Minibinder substitutions against peptide methionine sulfoxide reductase MsrB

Target sequence: MLTWKDIINYSVKGNPLPDKRVEKTEEEWQDLLTPEQFRITRNKGTEAPHSGALCSSHEAGKYSCICCETPLFDSTIKFNSGTGWPSFTQPIKENAIKYHKDTSFGMLRVEVMCNTCDAHLGHVFPDGPEPSGLRYCINSESMKIVKERVSDEQ

Starting binder sequence: SLRELRERFFRSLRNLYDDSKNPRLKREFEEVDREIVREFGVEDPDASRGRRRLRVLLRELREFIEDFDPDDEDARIILLLYANGLYEIFARLD

Predicted starting complex, target first:
């Protein structure tokens, strides 16, 4: 289980190797993505709080990178942070996420990216729920849910 | 006030970041850290989640500072990441 200490070390000392890489040109990404998806994932945009379709989603499944479709988060670790962005406590797999220090004026945060294709996803913070204490704060437009079996009823 | 104590805490970290070889600044940080632990009740067994997160990160920061090398650029960045993580936690306590 990753902790804040692990996240700091990845962001400063180097990330785990991904299982694979997906590299495309900017034009190829523009052809695959909506303008908003492209702005967020390839130009480090941020969606407005409560604006994304996945913020309040309760669907079972895996949240995959909108760009390369790599699984990033499992729905079972999604939680309501009250922040207006979808929030998770851990990645689906330790090497699914890449961590990068984000040096903005007056604020140093840890950016989270898809480790397969470098899509910008959001940030991670140490104020999350136990046992990890982590809050992955992720832009809805950077992901799509790949549904698993829903309730047997319908 | 708790606001003033919080400000002293981050000032002590900034001072230590700026002049890390000064043993007086390490002692000042340690004093303010003890006041934070006491005044925010972070060791209380009934502490809220936010205060429990504060306890964990303060412990990690204390352990990190024990062997902190101010000439190591990575170590300086790690100190800032702990400080900003603590800032986020303090912002949610009240």
């Amino acid at each position: 289980m990753l902790t804040w200490k692990d996240i700091i070390n990845y962001s400063v000392k180097g990330n785990p190797l991904p299982d694979k890489r997906v590299e495309k040109t900017e034009e190829e990404w523009q052809d695959l993505l909506t303008p908003e998806q492209f702005r967020i994932t390839r130009n480090k945009g941020t969606e407005a709080p409560h604006s994304g379709a996945l913020c309040s989603s309760h669907e079972a499944g895996k949240y995959s990178c909108i760009c390369c479709e790599t699984p990033l988060f499992d729905s079972t670790i999604k939680f309501n942070s009250g922040t207006g962005w979808p929030s998770f406590t851990q990645p689906i797999k330790e090497n699914a996420i890449k961590y990068h220090k984000d040096t903005s004026f007056g604020m140093l945060r840890v950016e989270v990216m898809c480790n397969t294709c470098d899509a910008h996803l959001g940030h991670v913070f140490p104020d999350g729920p136990e046992p990890s204490g982590l809050r992955y704060c992720i832009n809805s437009e950077s992901m799509k849910i790949v549904k698993e079996r829903v309730s047997d009823e319908q | 006030s708790l606001r003033e104590l919080r400000e002293r805490f981050f000032r002590s970290l900034r001072n230590l970041y700026d002049d890390s070889k000064n043993p007086r600044l390490k002692r000042e940080f340690e004093e303010v850290d003890r006041e934070i632990v006491r005044e925010f009740g972070v060791e209380d067994p009934d502490a809220s989640r936010g205060r429990r997160r504060l306890r964990v990160l303060l412990r990690e920061l204390r352990e990190f500072i024990e062997d902190f090398d101010p000439d190591d650029e990575d170590a300086r960045i790690i100190l800032l990441l702990y400080a900003n993580g603590l800032y986020e936690i303090f912002a949610r306590l009240d």

All structures and binding outcomes here were predicted from modeled complexes of target and binder, and none was measured.

The first candidate made Y82F, I89M and R92Y in helix 4 of the starting binder, which served as the template until a candidate improved on it. Binding was expected to be much weaker than the template's. F82 stayed against target W4 and I8 and added K5, but M89 lost target P126, and Y92 had no steady contact where R92 had formed a salt bridge with target D127. Loosening the hold on that loop may have outweighed any gains.

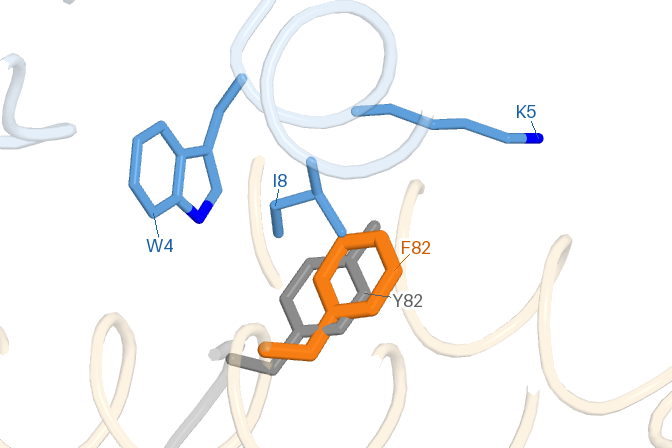
Y82F beside target W4, K5 and I8, with the old side chain gray, the new one orange and target residues blue. These views use one predicted model apiece and draw its polar contacts as dashes; the discussion ignores those that don't recur across predictions.

The next candidate carried G85E, E88Q and I89A, also in helix 4, which were predicted to render the binder far less potent. E85 pressed against target W4 and P126, which glycine had only grazed, putting a charge against nonpolar rings. Q88 let go of target F125, and the short A89 no longer held target P126 or D127.

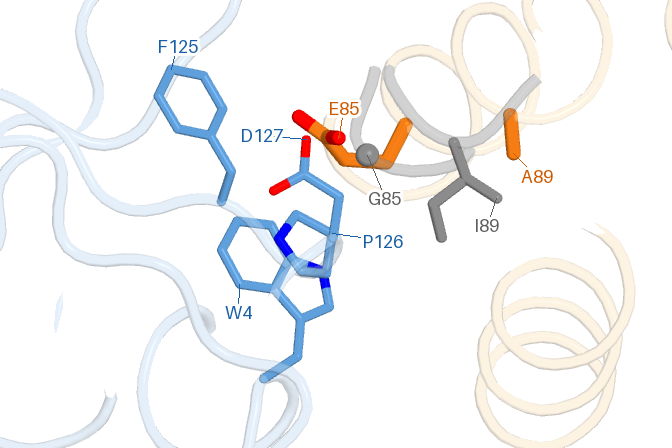
G85E and I89A near target W4, F125, P126 and D127.

After L13I in helix 1 and L81I and N84G in helix 4, the modeled interface was plausibly more stable. I81 kept the leucine's contacts with target I8 and L108 and added W4, suggesting that its branching suited this hydrophobic patch. G84 gave up the asparagine's hydrogen bond to the backbone of target L108, and position 13 had no steady contact before or after. No single substitution could be credited, and all three went into the new template.

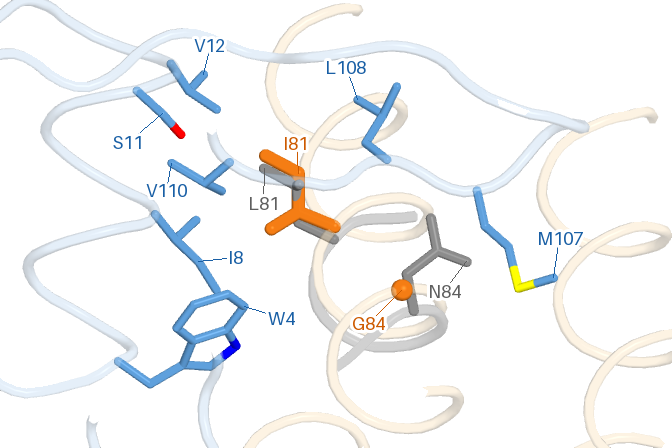
L81I and N84G among target W4, I8, M107 and L108.

The variant with F10K in helix 1 and I77D and E88A in helix 4 probably bound less strongly, according to the prediction. D77 formed a salt bridge with target K101 and touched V12, but lost the isoleucine's contact with target L108. K10 dropped the contact that F10 had made with target M107, and A88 hardly reached target F125. The template was kept.

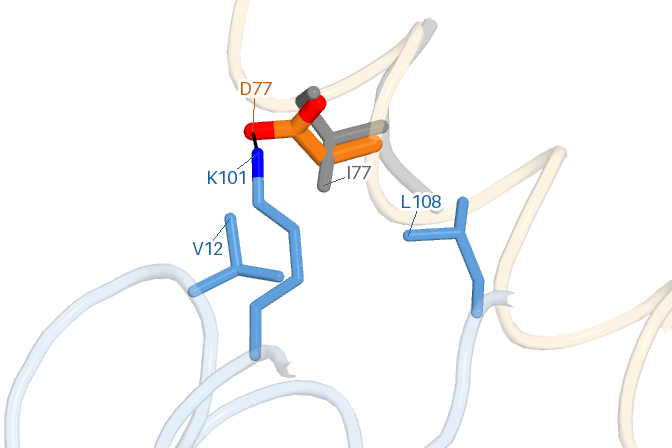
I77D with target V12, K101 and L108.

In the F10K, Y17A, I77D variant, the bond with the target was predicted to be weaker than in the template. D77 again paired with target K101 and lost L108, while K10 again lost target M107. Position 17, in helix 1, had no steady contact either way. Because F10K and I77D appeared together both times, their effects could not be separated.

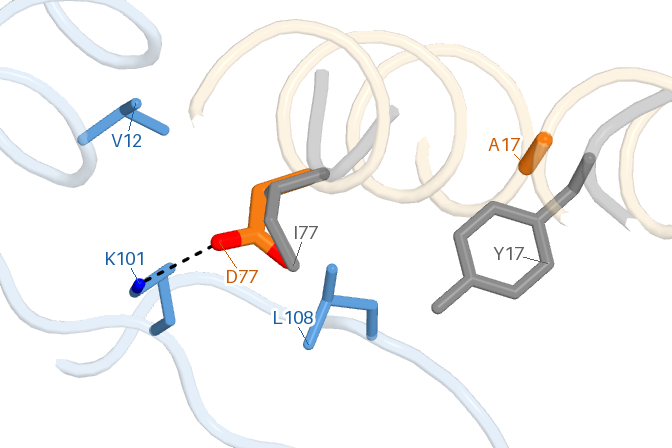
I77D and Y17A, shown with target V12, K101 and L108.

For the candidate combining R14I in helix 1, E60K in helix 3 and R92Q in helix 4, binding was expected to be far weaker. No reliable complex emerged, so only the old contacts could be read. R92 had hydrogen-bonded to the backbone of target S81 and formed a salt bridge with D127, which neutral glutamine could not reproduce. R14 and E60 had only brushed the target, though E60K would put a positive charge near target K5.

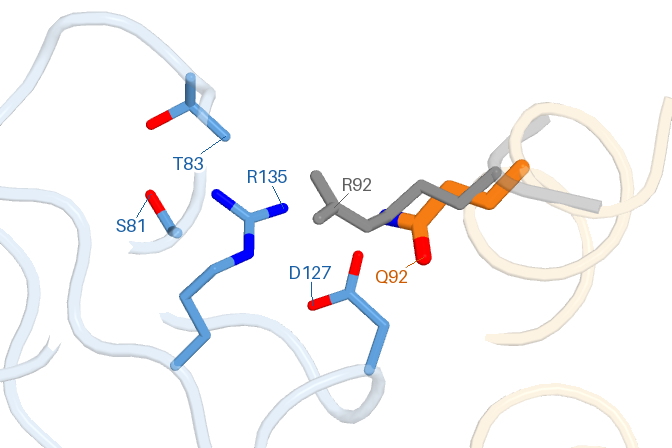
R92Q laid onto the template's pose, with target S81, T83, D127 and R135.

R53W in helix 3, with E88L and R92N in helix 4, was predicted to make the binder much less potent. R53 had hydrogen-bonded to the backbone of target P126; W53 bonded to G128 instead and lay along the target loop from E130 to G133. L88 still met target F125, but N92 had only a hydrogen bond to target D127 in place of the salt bridge. Binder Y82 and I89 also lost target W4 and P126, respectively, so the tryptophan's broader contact apparently did not compensate.

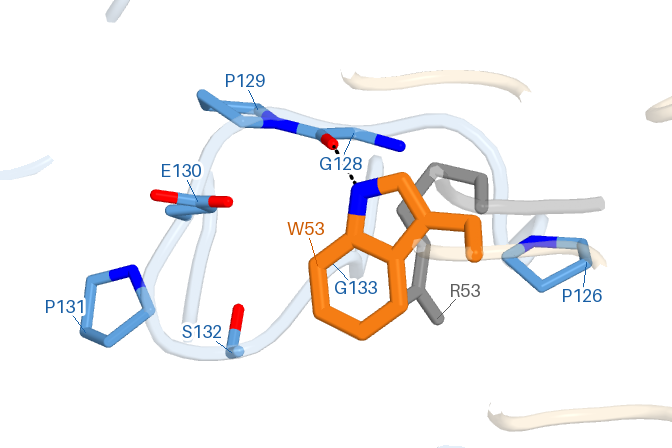
R53W along target P126 and G128 to G133.

With L57V in helix 3 and Y82R and A83S in helix 4, the computed interface was plausibly far less stable, and the binder found no dependable placement. L57 had rested on target W4 and P126, and Y82 on target W4 and I8. Valine shortened one of these side chains, while arginine would bring a charge to a hydrophobic patch beside target K5. A83 had scarcely met target M107.

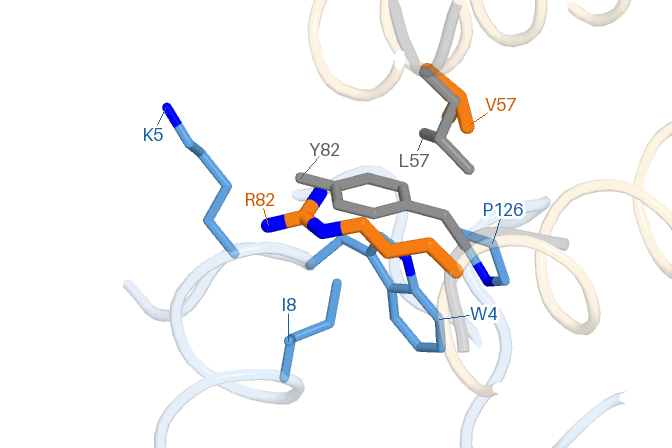
Y82R and L57V laid onto the template's pose, with target W4, K5, I8 and P126.

The candidate with R52Y in helix 3 and D74W and E88D in helix 4 probably bound much less strongly, going by a prediction that gave no trustworthy complex. Tyrosine could not keep the salt bridge between R52 and target E130. Tryptophan added considerable bulk where D74 had met target V12, and D88 had less reach than the glutamate that lay against target F125.

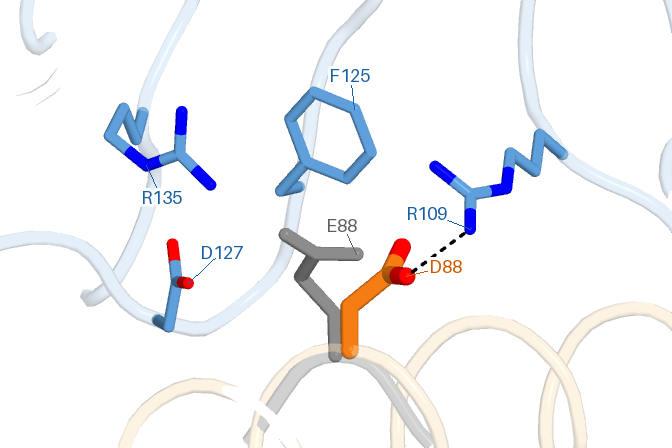
E88D near target F125, D127 and R135.

In the L57M, I78G, I89Y variant, the modeled bond with the target was much weaker than in the template. M57 kept target P126 but lost W4. G78, in helix 4, left almost nothing of the isoleucine's contact with target I8 and V12, and Y89 held target D127 but not P126. The salt bridge from binder R52 to target E130 also disappeared. Thinner nonpolar packing at several sites was a likely cause.

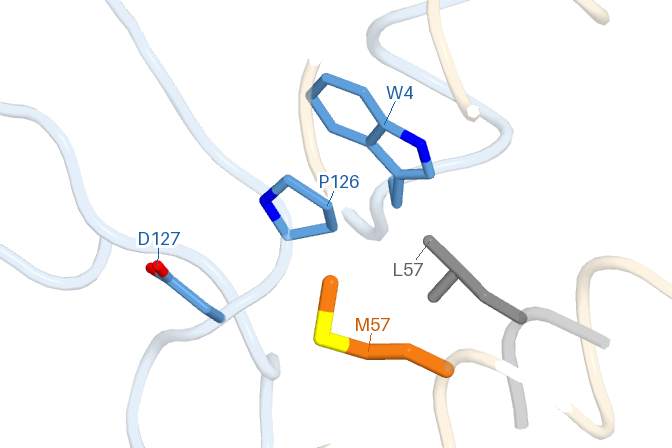
L57M beside target W4, P126 and D127.

For L80I, Y82E and G84V, all in helix 4, binding was expected to fall well below the template's. I80 still met target L108, and V84 now pressed on target M107. E82 kept target I8 but lost W4, and binder I89 slipped off target P126. A carboxylate was probably a poor replacement for an aromatic ring here, and the valine may have crowded a close approach.

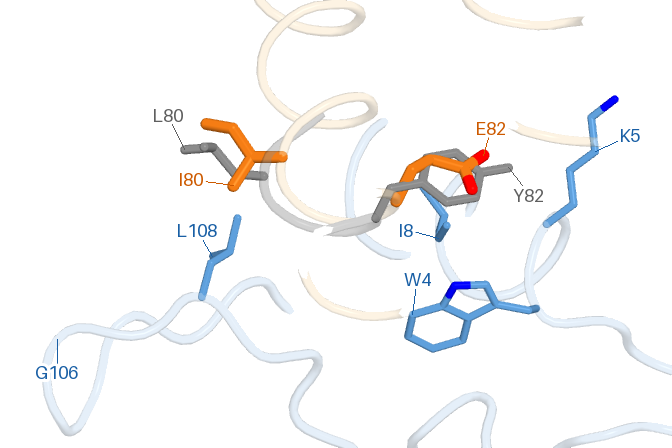
Y82E and L80I with target W4, I8 and L108.

I81E, Y82I and A83M, consecutive in helix 4, were predicted to leave the binder far less potent, with no convincing bound arrangement. I81 had sat among target W4, I8 and L108, where burying a glutamate would be costly. Y82I removed the ring beside target W4, and A83M added bulk near target M107.

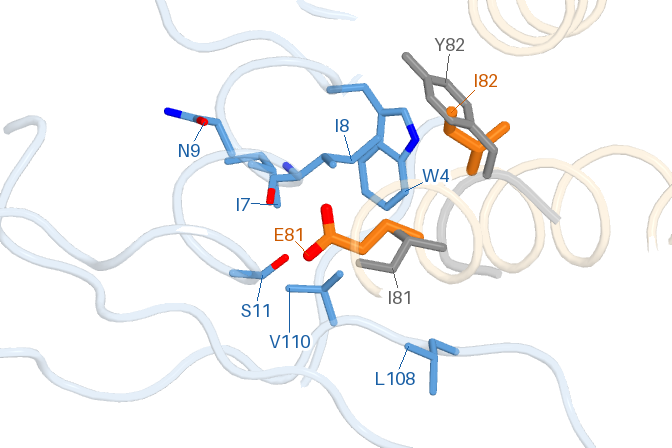
I81E and Y82I laid onto the template's pose, with target W4, I8 and L108.

After R53K, E88K and R92K, the predicted interface was plausibly much less stable. K53 hydrogen-bonded to the backbone of target D127 and G128 instead of P126. K92 kept the salt bridge with target D127 but lost the bond to S81, and binder I89 lost target P126. K88 still lay on target F125, but now joined K92 in placing positive charge near target R135. Keeping the charge at binder positions 53 and 92 was not enough in this combination.

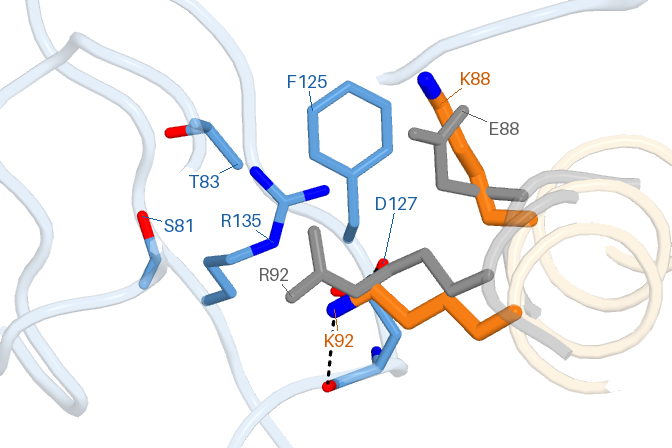
R92K and E88K near target S81, F125, D127 and R135.

The L57Q, I77D, A83G variant probably bound more strongly, by prediction. Q57 preserved the leucine's packing on target W4 and P126 and added a hydrogen bond to W4. D77 formed its salt bridge with target K101, this time keeping L108. G83, like the alanine, only skimmed target M107, a residue that binder I13 and L80 now contacted and binder Y87 left. All three substitutions entered the template. The gain could not be assigned to one of them, but it suggested that F10K had contributed to the earlier setbacks with I77D.

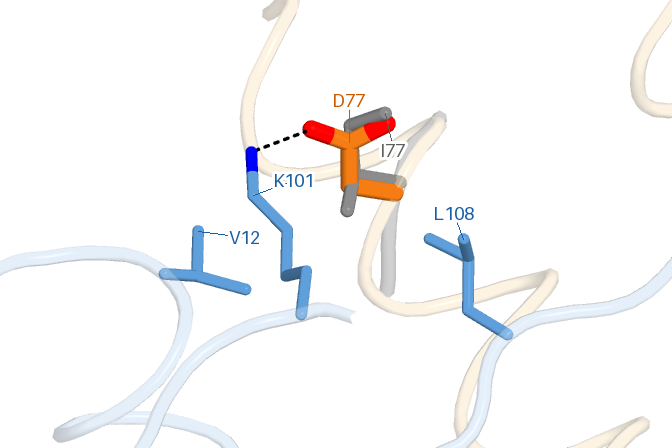
I77D alongside target V12, K101 and L108.

In the candidate with L80N, E88D and I89K in helix 4, the bond with the target was computed to be far weaker than in the new template, and no credible complex formed. L80 had packed against target M107 and L108, with a backbone-to-backbone hydrogen bond to L108, and I89 against target P126 and D127. Both became polar. E88 had a salt bridge to target R135 in this template, which the shorter aspartate may have struggled to keep.

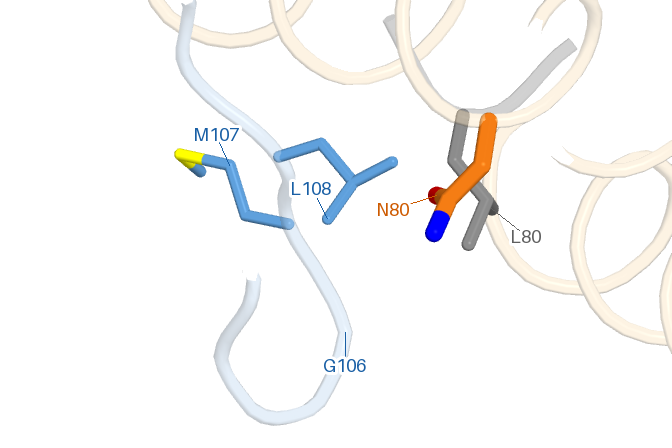
L80N next to target G106, M107 and L108.

For I13L in helix 1 with R53F and E60D in helix 3, binding was expected to be weaker than the template's. L13 retained target M107, and D60 gained a salt bridge with target K5. F53, whose side chain cannot donate a hydrogen bond, lost the arginine's bond to the backbone of target P126 and touched only E130. Binder R49 and Y82 also lost target P129 and W4, respectively. These losses seemed to outweigh the new charge pair.

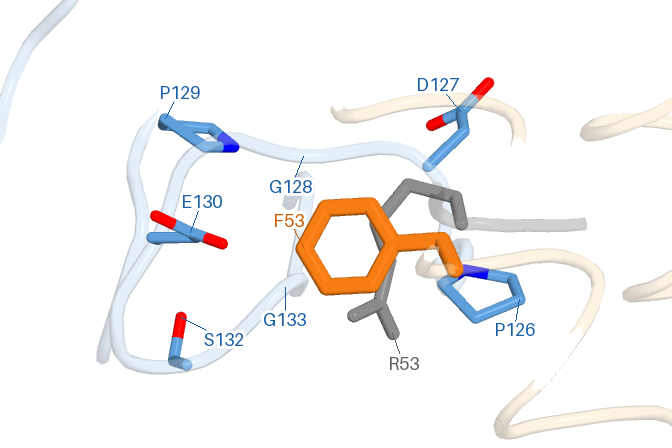
R53F by target P126, D127, E130 and G133.

R49N in helix 3, with I78V and Y87H in helix 4, was predicted to leave the binder about equally potent. N49 lost the arginine's contact with target P129, but V78 still covered target I8 and V12, and H87 still met target F105. Binder I81 additionally reached target K101. The smaller side chains appeared to be tolerated, but were not carried forward.

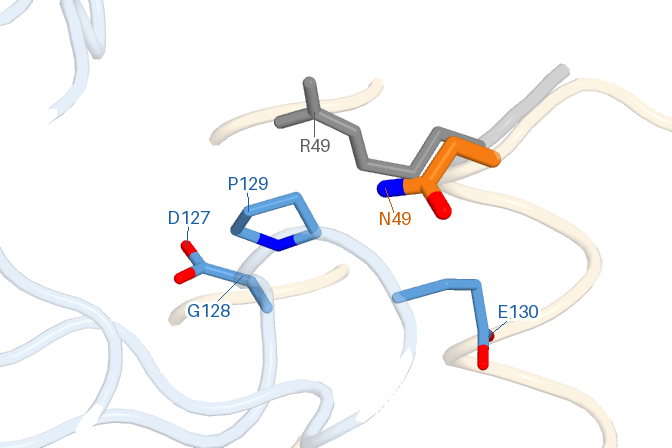
R49N near target D127, G128, P129 and E130.

With D74L, I81V and E88R in helix 4, the modeled interface was plausibly far less stable, and the binder could not be placed with confidence. D74 had touched target V12. Valine offered less bulk than I81 to fill the space among target W4, I8 and L108, and E88R would turn the salt bridge with target R135 into a repulsion.

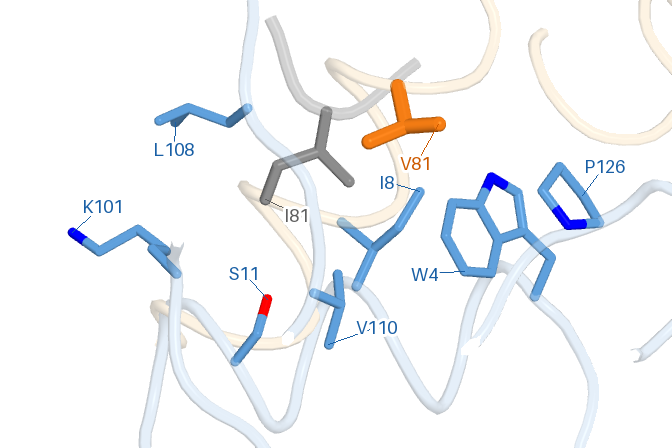
I81V laid onto the template's pose, with target W4, I8 and L108.

The best design overall carried L13I, L57Q, I77D, L81I, A83G and N84G. It had a confidently modeled interface and was predicted to bind far more strongly than the starting binder.

Final binder sequence: SLRELRERFFRSIRNLYDDSKNPRLKREFEEVDREIVREFGVEDPDASRGRRRLRVQLRELREFIEDFDPDDEDARDILLIYGGGLYEIFARLD

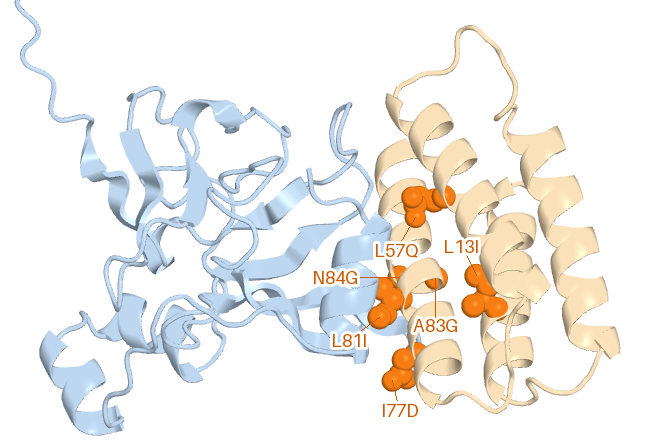
The whole final complex, with the target pale blue, the binder pale orange and side chains that differ from the start as orange spheres.

Since substitutions came in groups, preferences at single positions remained inferences. The predictions favored nonpolar packing from binder helix 4: isoleucine or valine at 78, isoleucine at 81 and tyrosine at 82 against the patch formed by target W4, I8 and V12, leucine at 80 against target M107 and L108, and isoleucine at 89 against target P126. Binder F10 added cover for target M107, and glycines at binder positions 83 and 84 plausibly allowed a close approach there.

Around that core, the predictions favored polar side chains with specific partners: binder Q57 with target W4, D77 with target K101, E88 with target R135, R53 with the backbone of target P126, and R92 with target D127 and S81. Binder positions 49 and 87 appeared more forgiving. The changes to avoid, by these predictions, were charge at binder positions 10, 81, 82 or 85, loss of the side chain at 78, and replacement of R53, E88, I89 or R92, even with similar residues.